Mutating a minibinder against a CopG family regulator

The target is a CopG family transcriptional regulator from Chloroflexota.

Target sequence: MGDDLQFKPVQHSVKLTDEAWAATLERAELESTTASEICERLLKHYLALEEKPARYLPPSGVTRRKRSVYVTRPVWAAARAQKVQEQRSVSAILEQLLRGYLGLDLGRPVDKAPDR

Starting binder: SEIAEIVNMNIAKRGANADDEAALYRTAKDVLRDELGIDASPDTIRAIVKDFMRIMDANADDGDDS

Predicted complex (target, then binder):
């Protein structure tokens, strides 16, 4: 088995709800992979989409806690560029992607039109 | 340094709460034993945890999502 990524993943700190993170860890176990690899894969796929789906924020009133994720530099840099365009943190993007992947409620839809 | 990186990756893999120093300590101790066969001193484990928390604070992505 070779390295699927050309660059070594590096440690980043994201804030994710307990619900999404616990489900991610459980799914990683089922898929014989890691939560970080799930996160990397979902970000790569999302960032490659020509048309992004409707944006969501994490559920209101739910605590988000620091989680350590390992993501390659190119994917993380692209995610940071995307957060500026979407006006939400990489953590919020990732929370939505994880929730969608895991079949959880996506959270709170953005009230205002994305383009405005 | 190499040991610390292996430990940090395995702490992340196990999903320990980065805000819970006591949980991080227990996890780091377990990782050192389970993955590396090292029964490290408390001071070594504390140093590893301190570095993990420092990195997590320095690389935080907590923006305003209001």
């Amino acid at each position: 088995m070779g390295d699927d990524l050309q660059f070594k993943p590096v440690q980043h700190s994201v804030k994710l709800t307990d619900e999404a993170w616990a489900a991610t860890l459980e799914r990683a176990e089922l898929e014989s992979t890691t939560a970080s690899e799930i996160c990397e894969r979902l970000l790569k796929h999302y960032l490659a989409l020509e048309e992004k789906p409707a944006r969501y924020l994490p559920p209101s009133g739910v605590t988000r806690r620091k989680r350590s994720v390992y993501v390659t530099r190119p994917v993380w840099a692209a995610a940071r560029a995307q957060k500026v365009q979407e006006q939400r943190s990489v953590s919020a993007i990732l929370e939505q992607l994880l929730r969608g992947y895991l079949g959880l409620d996506l959270g709170r839809p953005v009230d205002k039109a994305p383009d405005r | 340094s190499e040991i610390a990186e292996i430990v940090n990756m395995n702490i992340a893999k196990r999903g320990a709460n980065a805000d819970d120093e006591a949980a991080l300590y227990r996890t780091a101790k377990d990782v050192l034993r389970d993955e590396l066969g090292i029964d490290a001193s408390p001071d070594t484990i504390r140093a590893i945890v301190k570095d993990f928390m420092r990195i997590m604070d320095a690389n935080a992505d907590d923006g305003d999502d209001s």

All structures and binding effects described here are computed predictions, not measurements.

What happens when the starting design, for now the current lead, takes M9Q and F52N? Binder M9, in helix 1, packs against target Y70 and forms a backbone hydrogen bond to it; F52, in helix 3, rests on target S68.

Result: The mutant is expected to be a stronger binder and becomes the current lead. Q9 keeps both interactions, N52 hydrogen-bonds to target Q11, and binder A18 gains packing against target R67. An amide may suit this polar surface better than a phenyl ring, though neither mutation is tested alone.

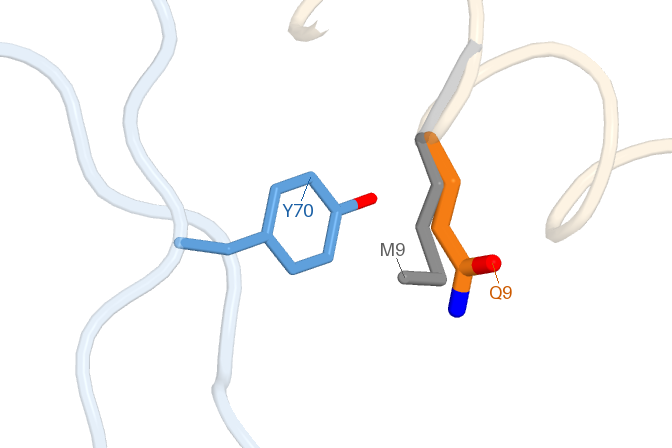
M9Q beside target Y70, with the old side chain gray, the new one orange and target residues blue. Here and below, any dashes link polar atoms that lie close in one sampled model; only those that persist from model to model count as bonds in the text.

How does D61Q fare? Binder D61, in the loop after helix 3, forms a backbone hydrogen bond with target S13, packs against W76 and V90, and makes salt bridges to R80 and K83.

Result: A much weaker binder is expected, and no reliable bound arrangement emerges. Glutamine is longer and neutral, so lost charge pairing, poor fit or both could be responsible.

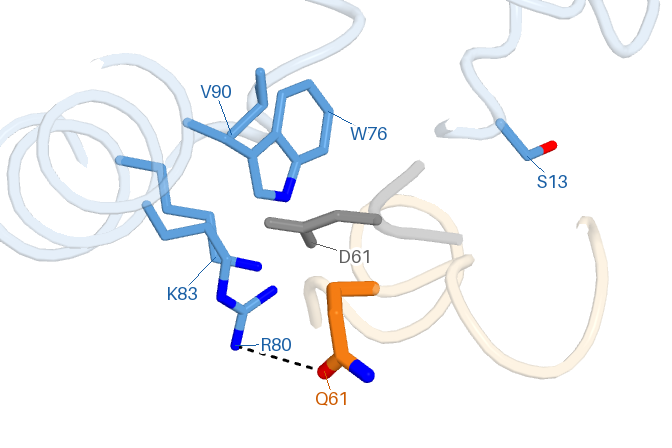
D61Q among target S13, W76, R80, K83 and V90.

What about D61E, together with D20T? Binder D61 has the contacts just described, including its salt bridges, while loop residue D20 only grazes target R65.

Result: This mutant is also expected to bind much more weakly, with its placement uncertain. Glutamate keeps the charge but extends it by one carbon, suggesting that reach matters at 61, although D20T may contribute.

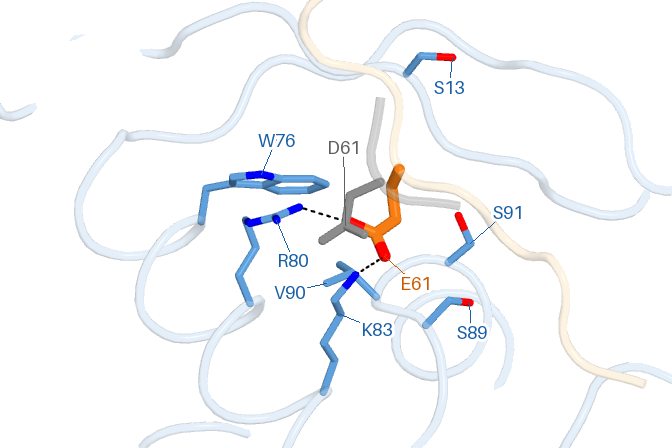
D61E with target S13, W76, R80, K83, S89, V90 and S91.

What does N52Q do? In the current lead, binder N52 hydrogen-bonds from helix 3 to target Q11.

Result: The prediction is a weaker binder. Q52 still bonds to Q11, and binder D61 gains a hydrogen bond to target S91. However, D61 loses its salt bridge to target R80, and binder A18 and D62 lose their packing on target R67 and K15, respectively. The longer amide may keep its partner only by shifting the binder slightly.

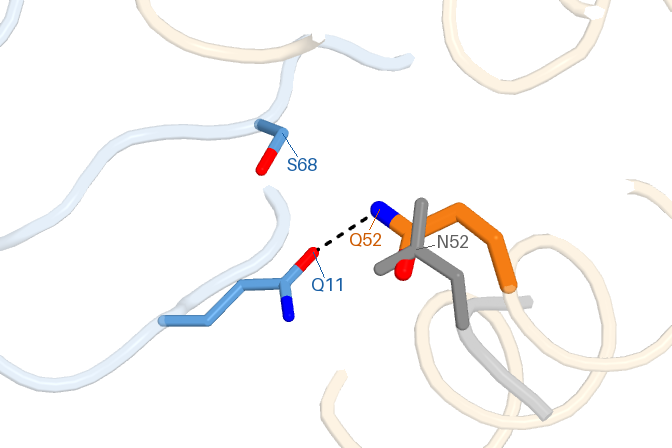
N52Q near target Q11 and S68.

How does the pair A12V and A18V compare? Binder A12, in helix 1, packs against target S68 and Y70. Loop residue A18 lies against target K66 and R67, with a hydrogen bond joining its backbone to that of K66.

Result: Expected binding is far weaker, and the complex cannot be modelled with confidence. Both alanines sit close to a target strand, where a branched side chain could crowd the contact. Either mutation might be the cause.

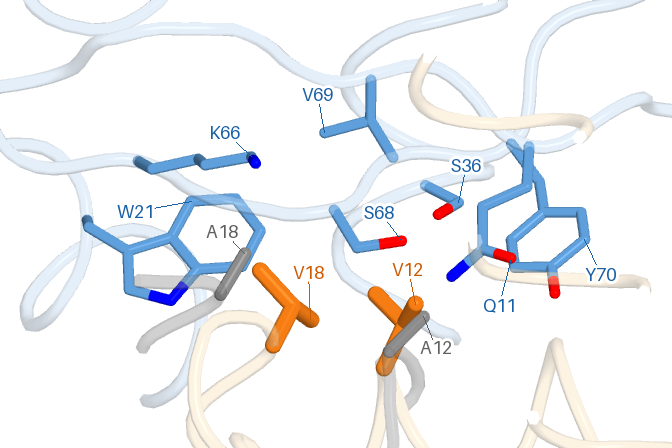
A12V and A18V with target Q11, W21, S36, K66, S68, V69 and Y70.

What follows from A60G? Binder A60 sits in the loop just after helix 3 and only brushes target S13.

Result: The mutant is expected to be a stronger binder and takes over as the current lead. G60 itself still only brushes S13. Around it, binder M56 gains a backbone hydrogen bond to target S13, N59 packs against target H12, and D61 hydrogen-bonds to target S91, while the D61 bridge to target R80 and the D62 packing on target K15 disappear. Glycine's backbone freedom probably lets its neighbors settle more favorably.

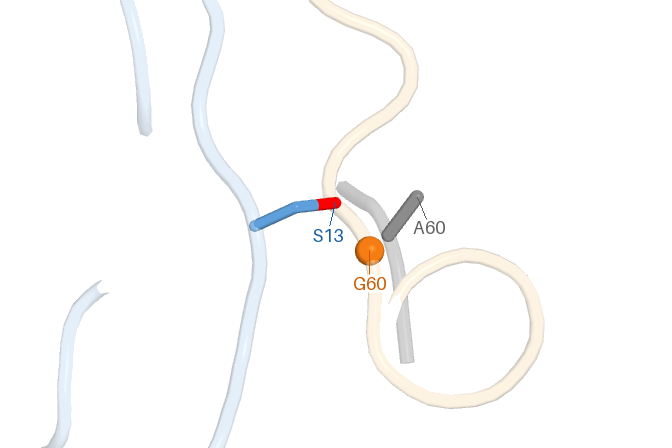
A60G beside target S13.

What if E5Y is combined with N17E? Binder E5, in helix 1, hydrogen-bonds to target Y70. Loop residue N17 packs against target R65 and hydrogen-bonds to R67.

Result: The mutant is expected to be a far weaker binder and has no dependable docked position. Glutamate looks attractive beside arginines, but it may lack asparagine's fit, or the bulky tyrosine may disrupt the bond to Y70. The two effects cannot be separated.

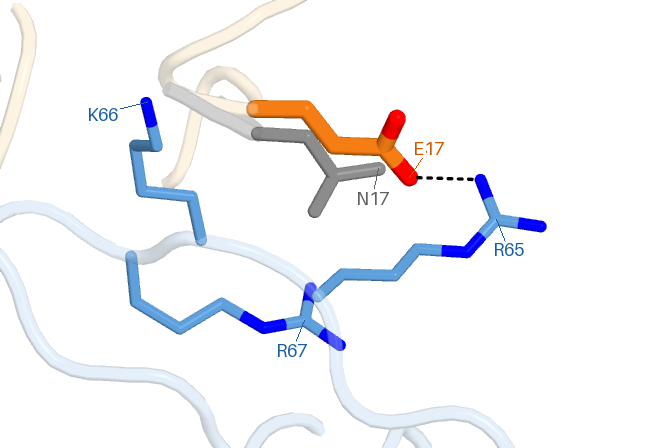
N17E beside target R65, K66 and R67.

Where do G15Y and D19E take the design? Both lie in the loop after helix 1, where binder G15 makes a backbone hydrogen bond to target W21, and D19 forms a salt bridge with target R65 and packs against K66.

Result: A much weaker binder is predicted, with no clear placement. A large ring may not fit where glycine approaches W21, and the longer acid could also misplace its charge.

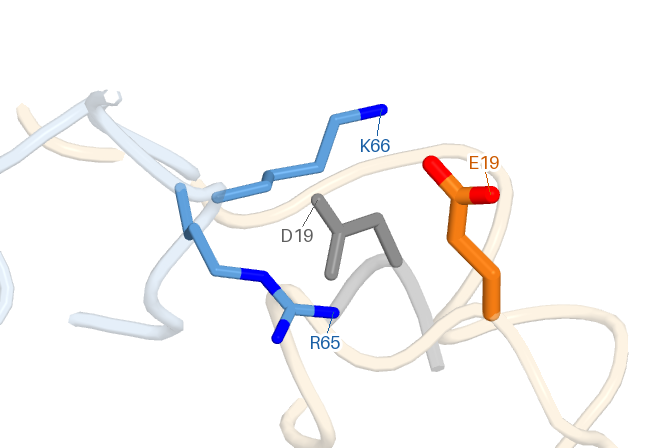
D19E laid onto the current lead's pose, with target R65 and K66.

And E5H with G15K? These replace the binder's helix 1 hydrogen bond partner for target Y70 and the loop glycine whose backbone bonds to target W21.

Result: Binding is again expected to be far weaker, and the bound arrangement is unresolved. Lysine, like tyrosine, adds bulk at 15, which offers a common explanation, though histidine may also be a poor substitute for E5.

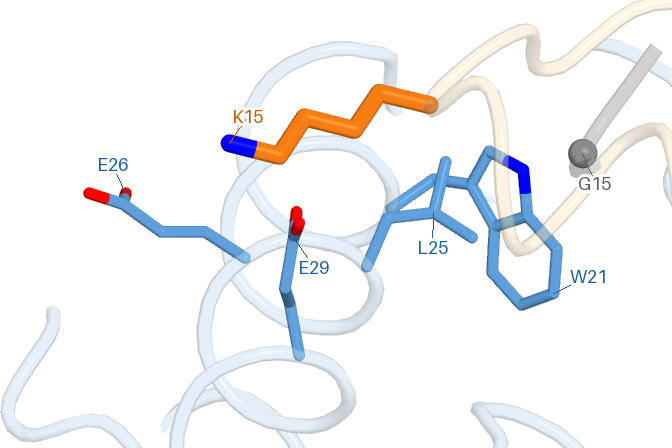
G15K laid onto the current lead's pose, with target W21, L25, E26 and E29.

What happens when N59Y accompanies D61Q? Binder N59, at the end of helix 3, hydrogen-bonds to the backbone of target Q11 and packs against H12. Binder D61 now contacts target S13, W76 and K83, and hydrogen-bonds to the V90 and S91 backbone and to the S91 side chain.

Result: Expect a much weaker binder, for which no trustworthy complex is predicted. D61Q alone had a similar effect on an earlier lead, so this says little about tyrosine at 59.

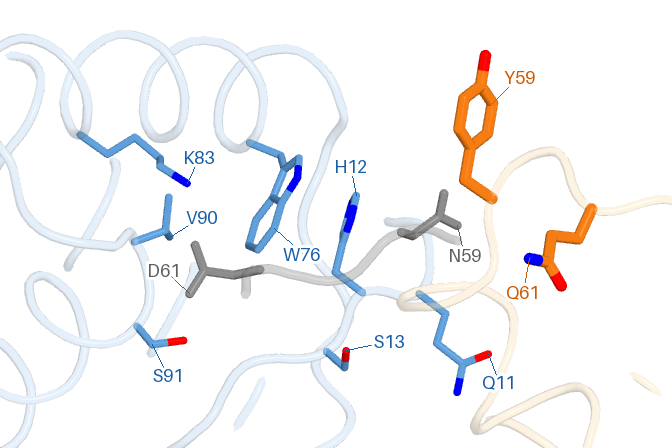
D61Q and N59Y laid onto the current lead's pose, with target Q11, H12, S13, W76, K83, V90 and S91.

How do D34N and G63D fare together? Binder D34, in helix 2, has no persistent contact with the target, while G63, in the terminal loop, makes a backbone hydrogen bond to target R64.

Result: This mutant is expected to be a weaker binder. N34 still makes no lasting contact, and D63 gives up the R64 bond and only skims target S89. Binder D61 regains target R80 but loses a hydrogen bond to S91. Replacing glycine may reshape the loop, although an indirect effect of D34N remains possible.

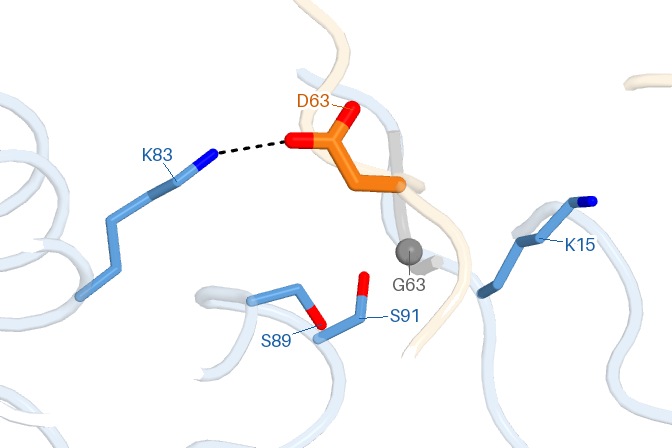
G63D with target K15, K83, S89 and S91.

What do Q9K and N52L bring? Binder Q9, in helix 1, packs against target Y70 and bonds to it through the backbone; N52, in helix 3, hydrogen-bonds to target Q11.

Result: The expectation is a far weaker binder, without a credible bound model. Leucine cannot make the side-chain bond to Q11, and lysine brings positive charge toward an already basic surface. Either could matter, but the starting design docks with phenylalanine at 52, so that bond is not indispensable.

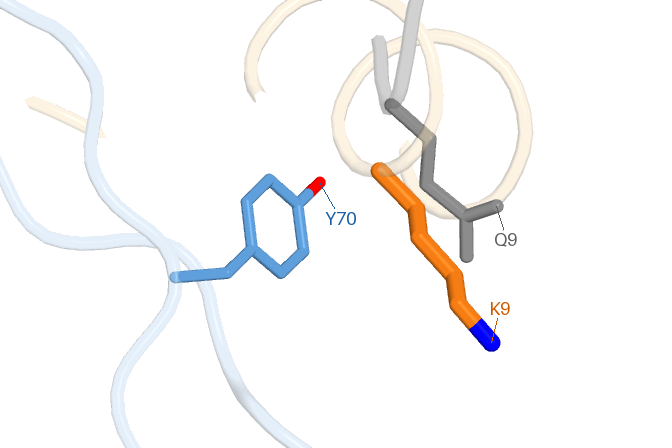
Q9K beside target Y70.

What is the effect of N59S alone? From the end of helix 3, binder N59 reaches the backbone of target Q11 with a hydrogen bond and rests against H12.

Result: The mutant is expected to be a much weaker binder. S59 keeps the bond to Q11 but no longer packs against H12. Serine probably fills the site less well, though that modest change does not fully explain so large a drop.

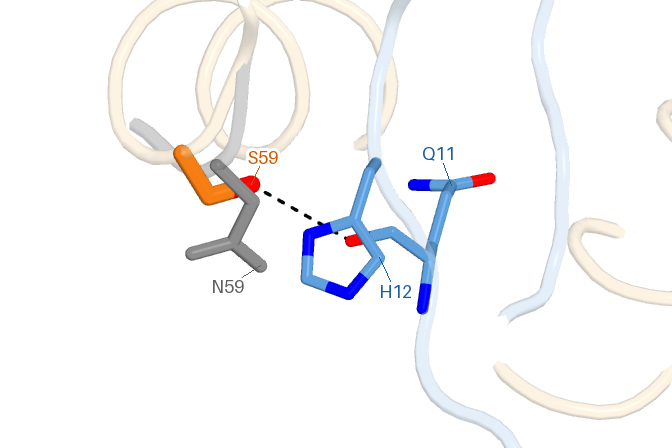
N59S beside target Q11 and H12.

How does E5N behave alongside D19L? Binder E5 bonds from helix 1 to target Y70, and loop residue D19 pairs with the charge of target R65 while packing against K66.

Result: Far weaker binding is expected, and the binder's position is uncertain. Leucine cannot form the salt bridge, and asparagine may be too short to reach Y70. Both mutations remove negative charge, but their shares are unknown.

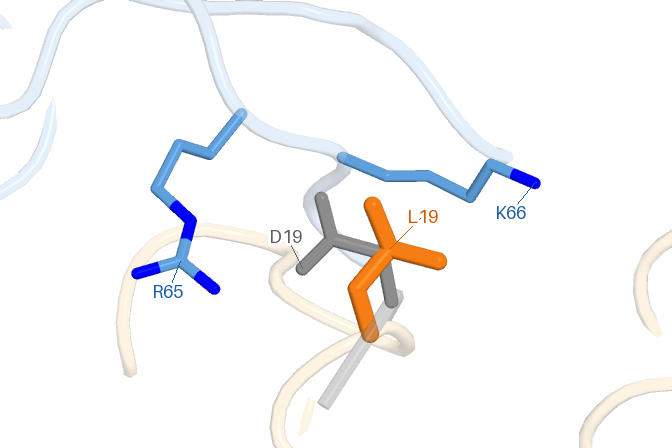
D19L laid onto the current lead's pose, with target R65 and K66.

What comes of A16P and A22D? Binder A16 lies in the loop after helix 1 and A22 near the start of helix 2; neither has a steady contact with the target.

Result: Expected to be a stronger binder, this mutant becomes the current lead. Neither new residue makes a steady contact either, so contacts do not explain the gain. Proline may stiffen the binding loop, and aspartate may stabilize the start of the helix or complement the target's positive charge. Neither is tested separately.

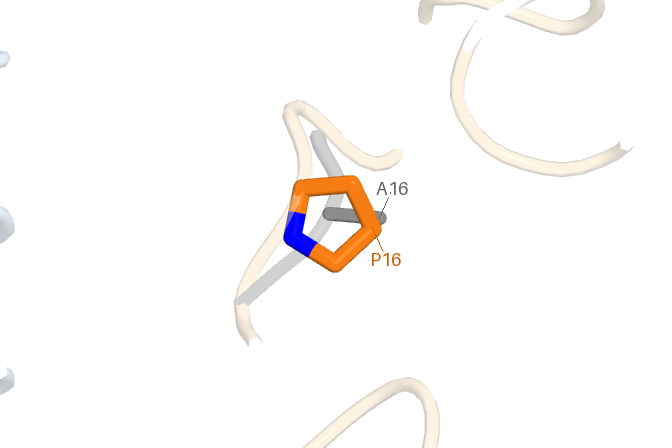
A16P, with no target residue close enough to be drawn.

What about A18R with I55A? Binder A18, in the loop, pairs backbones with target K66 and packs against K66 and R67. Binder I55, in helix 3, packs against target Q11.

Result: A far weaker binder is expected, with no convincing placement. Arginine would put bulk and positive charge beside a basic strand, while alanine would remove much of the surface meeting Q11. Either or both could account for the loss.

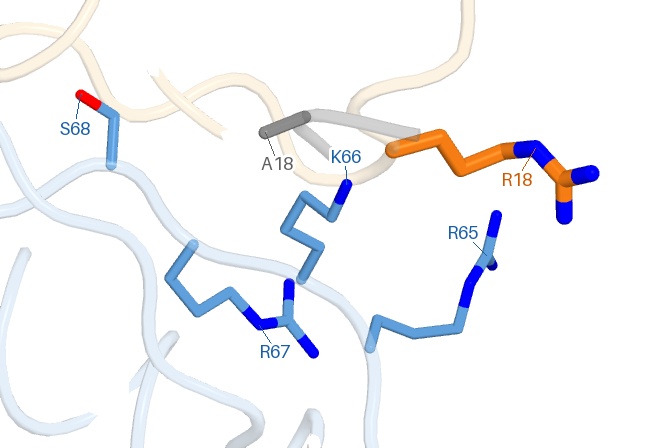
A18R laid onto the current lead's pose, with target R65, K66, R67 and S68.

What does a single added methyl group, G15A, do? Binder G15, in the loop and now next to P16, hydrogen-bonds through its backbone to target W21.

Result: The mutant is expected to bind much more weakly, and no reliable complex emerges. This isolates position 15 and agrees with the tyrosine and lysine mutants. There may be no room for a side chain, or the loop may need a backbone shape that favors glycine.

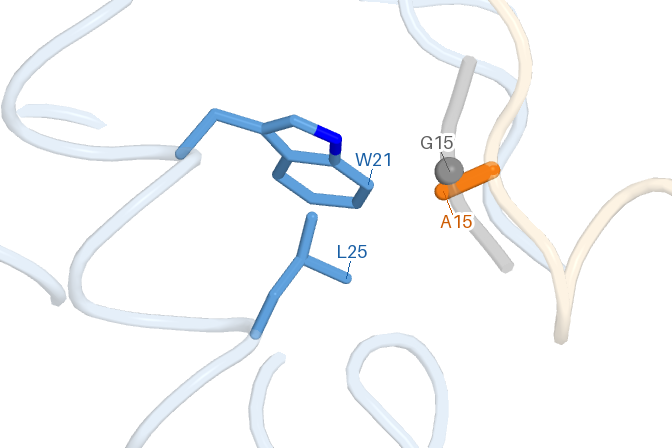
G15A near target W21 and L25.

How does D61S compare? Binder D61, in the terminal loop, pairs backbones with target S13, packs against W76 and V90, forms a salt bridge with K83, and hydrogen-bonds to V90 and S91.

Result: It is expected to be a much weaker binder. S61 merely grazes target R80. Binder D62 moves in to pack against target V90 and bond to the V90 and S91 backbone, evidently without compensating. Taken with glutamine and glutamate, this suggests that the site needs both aspartate's charge and its length.

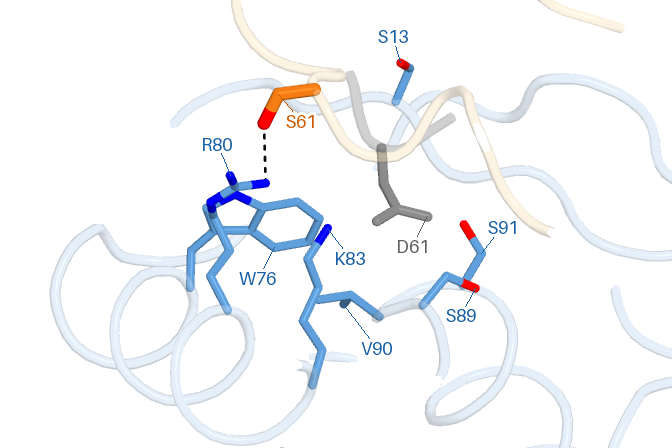
D61S with target S13, W76, R80, K83, S89, V90 and S91.

The best design overall carries M9Q, F52N, A60G, A16P and A22D. It is expected to be a much stronger binder than the starting design, and its interface is modelled with confidence.

Final binder: SEIAEIVNQNIAKRGPNADDEDALYRTAKDVLRDELGIDASPDTIRAIVKDNMRIMDANGDDGDDS

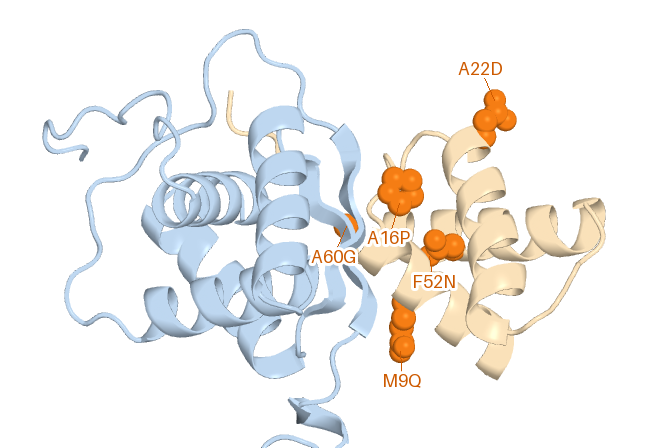
The final complex, with the target pale blue, the binder pale orange and side chains that differ from the start as orange spheres.

What does this target want from a binder? The predictions favor a close, largely polar fit along its strands. The clearest preferences, each backed by a single mutation, are for binder D61 beside target K83, V90 and S91; G15 against target W21; and the short amides N52 and N59 at target Q11 and H12. Glycine is favored over alanine at binder position 60, probably for flexibility.

Evidence from paired mutations supports keeping binder A12 and A18 small, E5 and Q9 at target Y70, N17 and an acidic D19 beside target R65 to R67, I55 against target Q11, and glycine at 63. Binder P16 and D22 are favored together. Binder M56 packs against target Q11, S13 and S68, while D57 and D65 pair with target K66 and R64, though these three are untested.

The predictions argue against any side chain at 15, against resizing or neutralizing D61, against lengthening N52 or shortening N59, and, more tentatively, against adding bulk or positive charge where the binder meets the target's basic strand.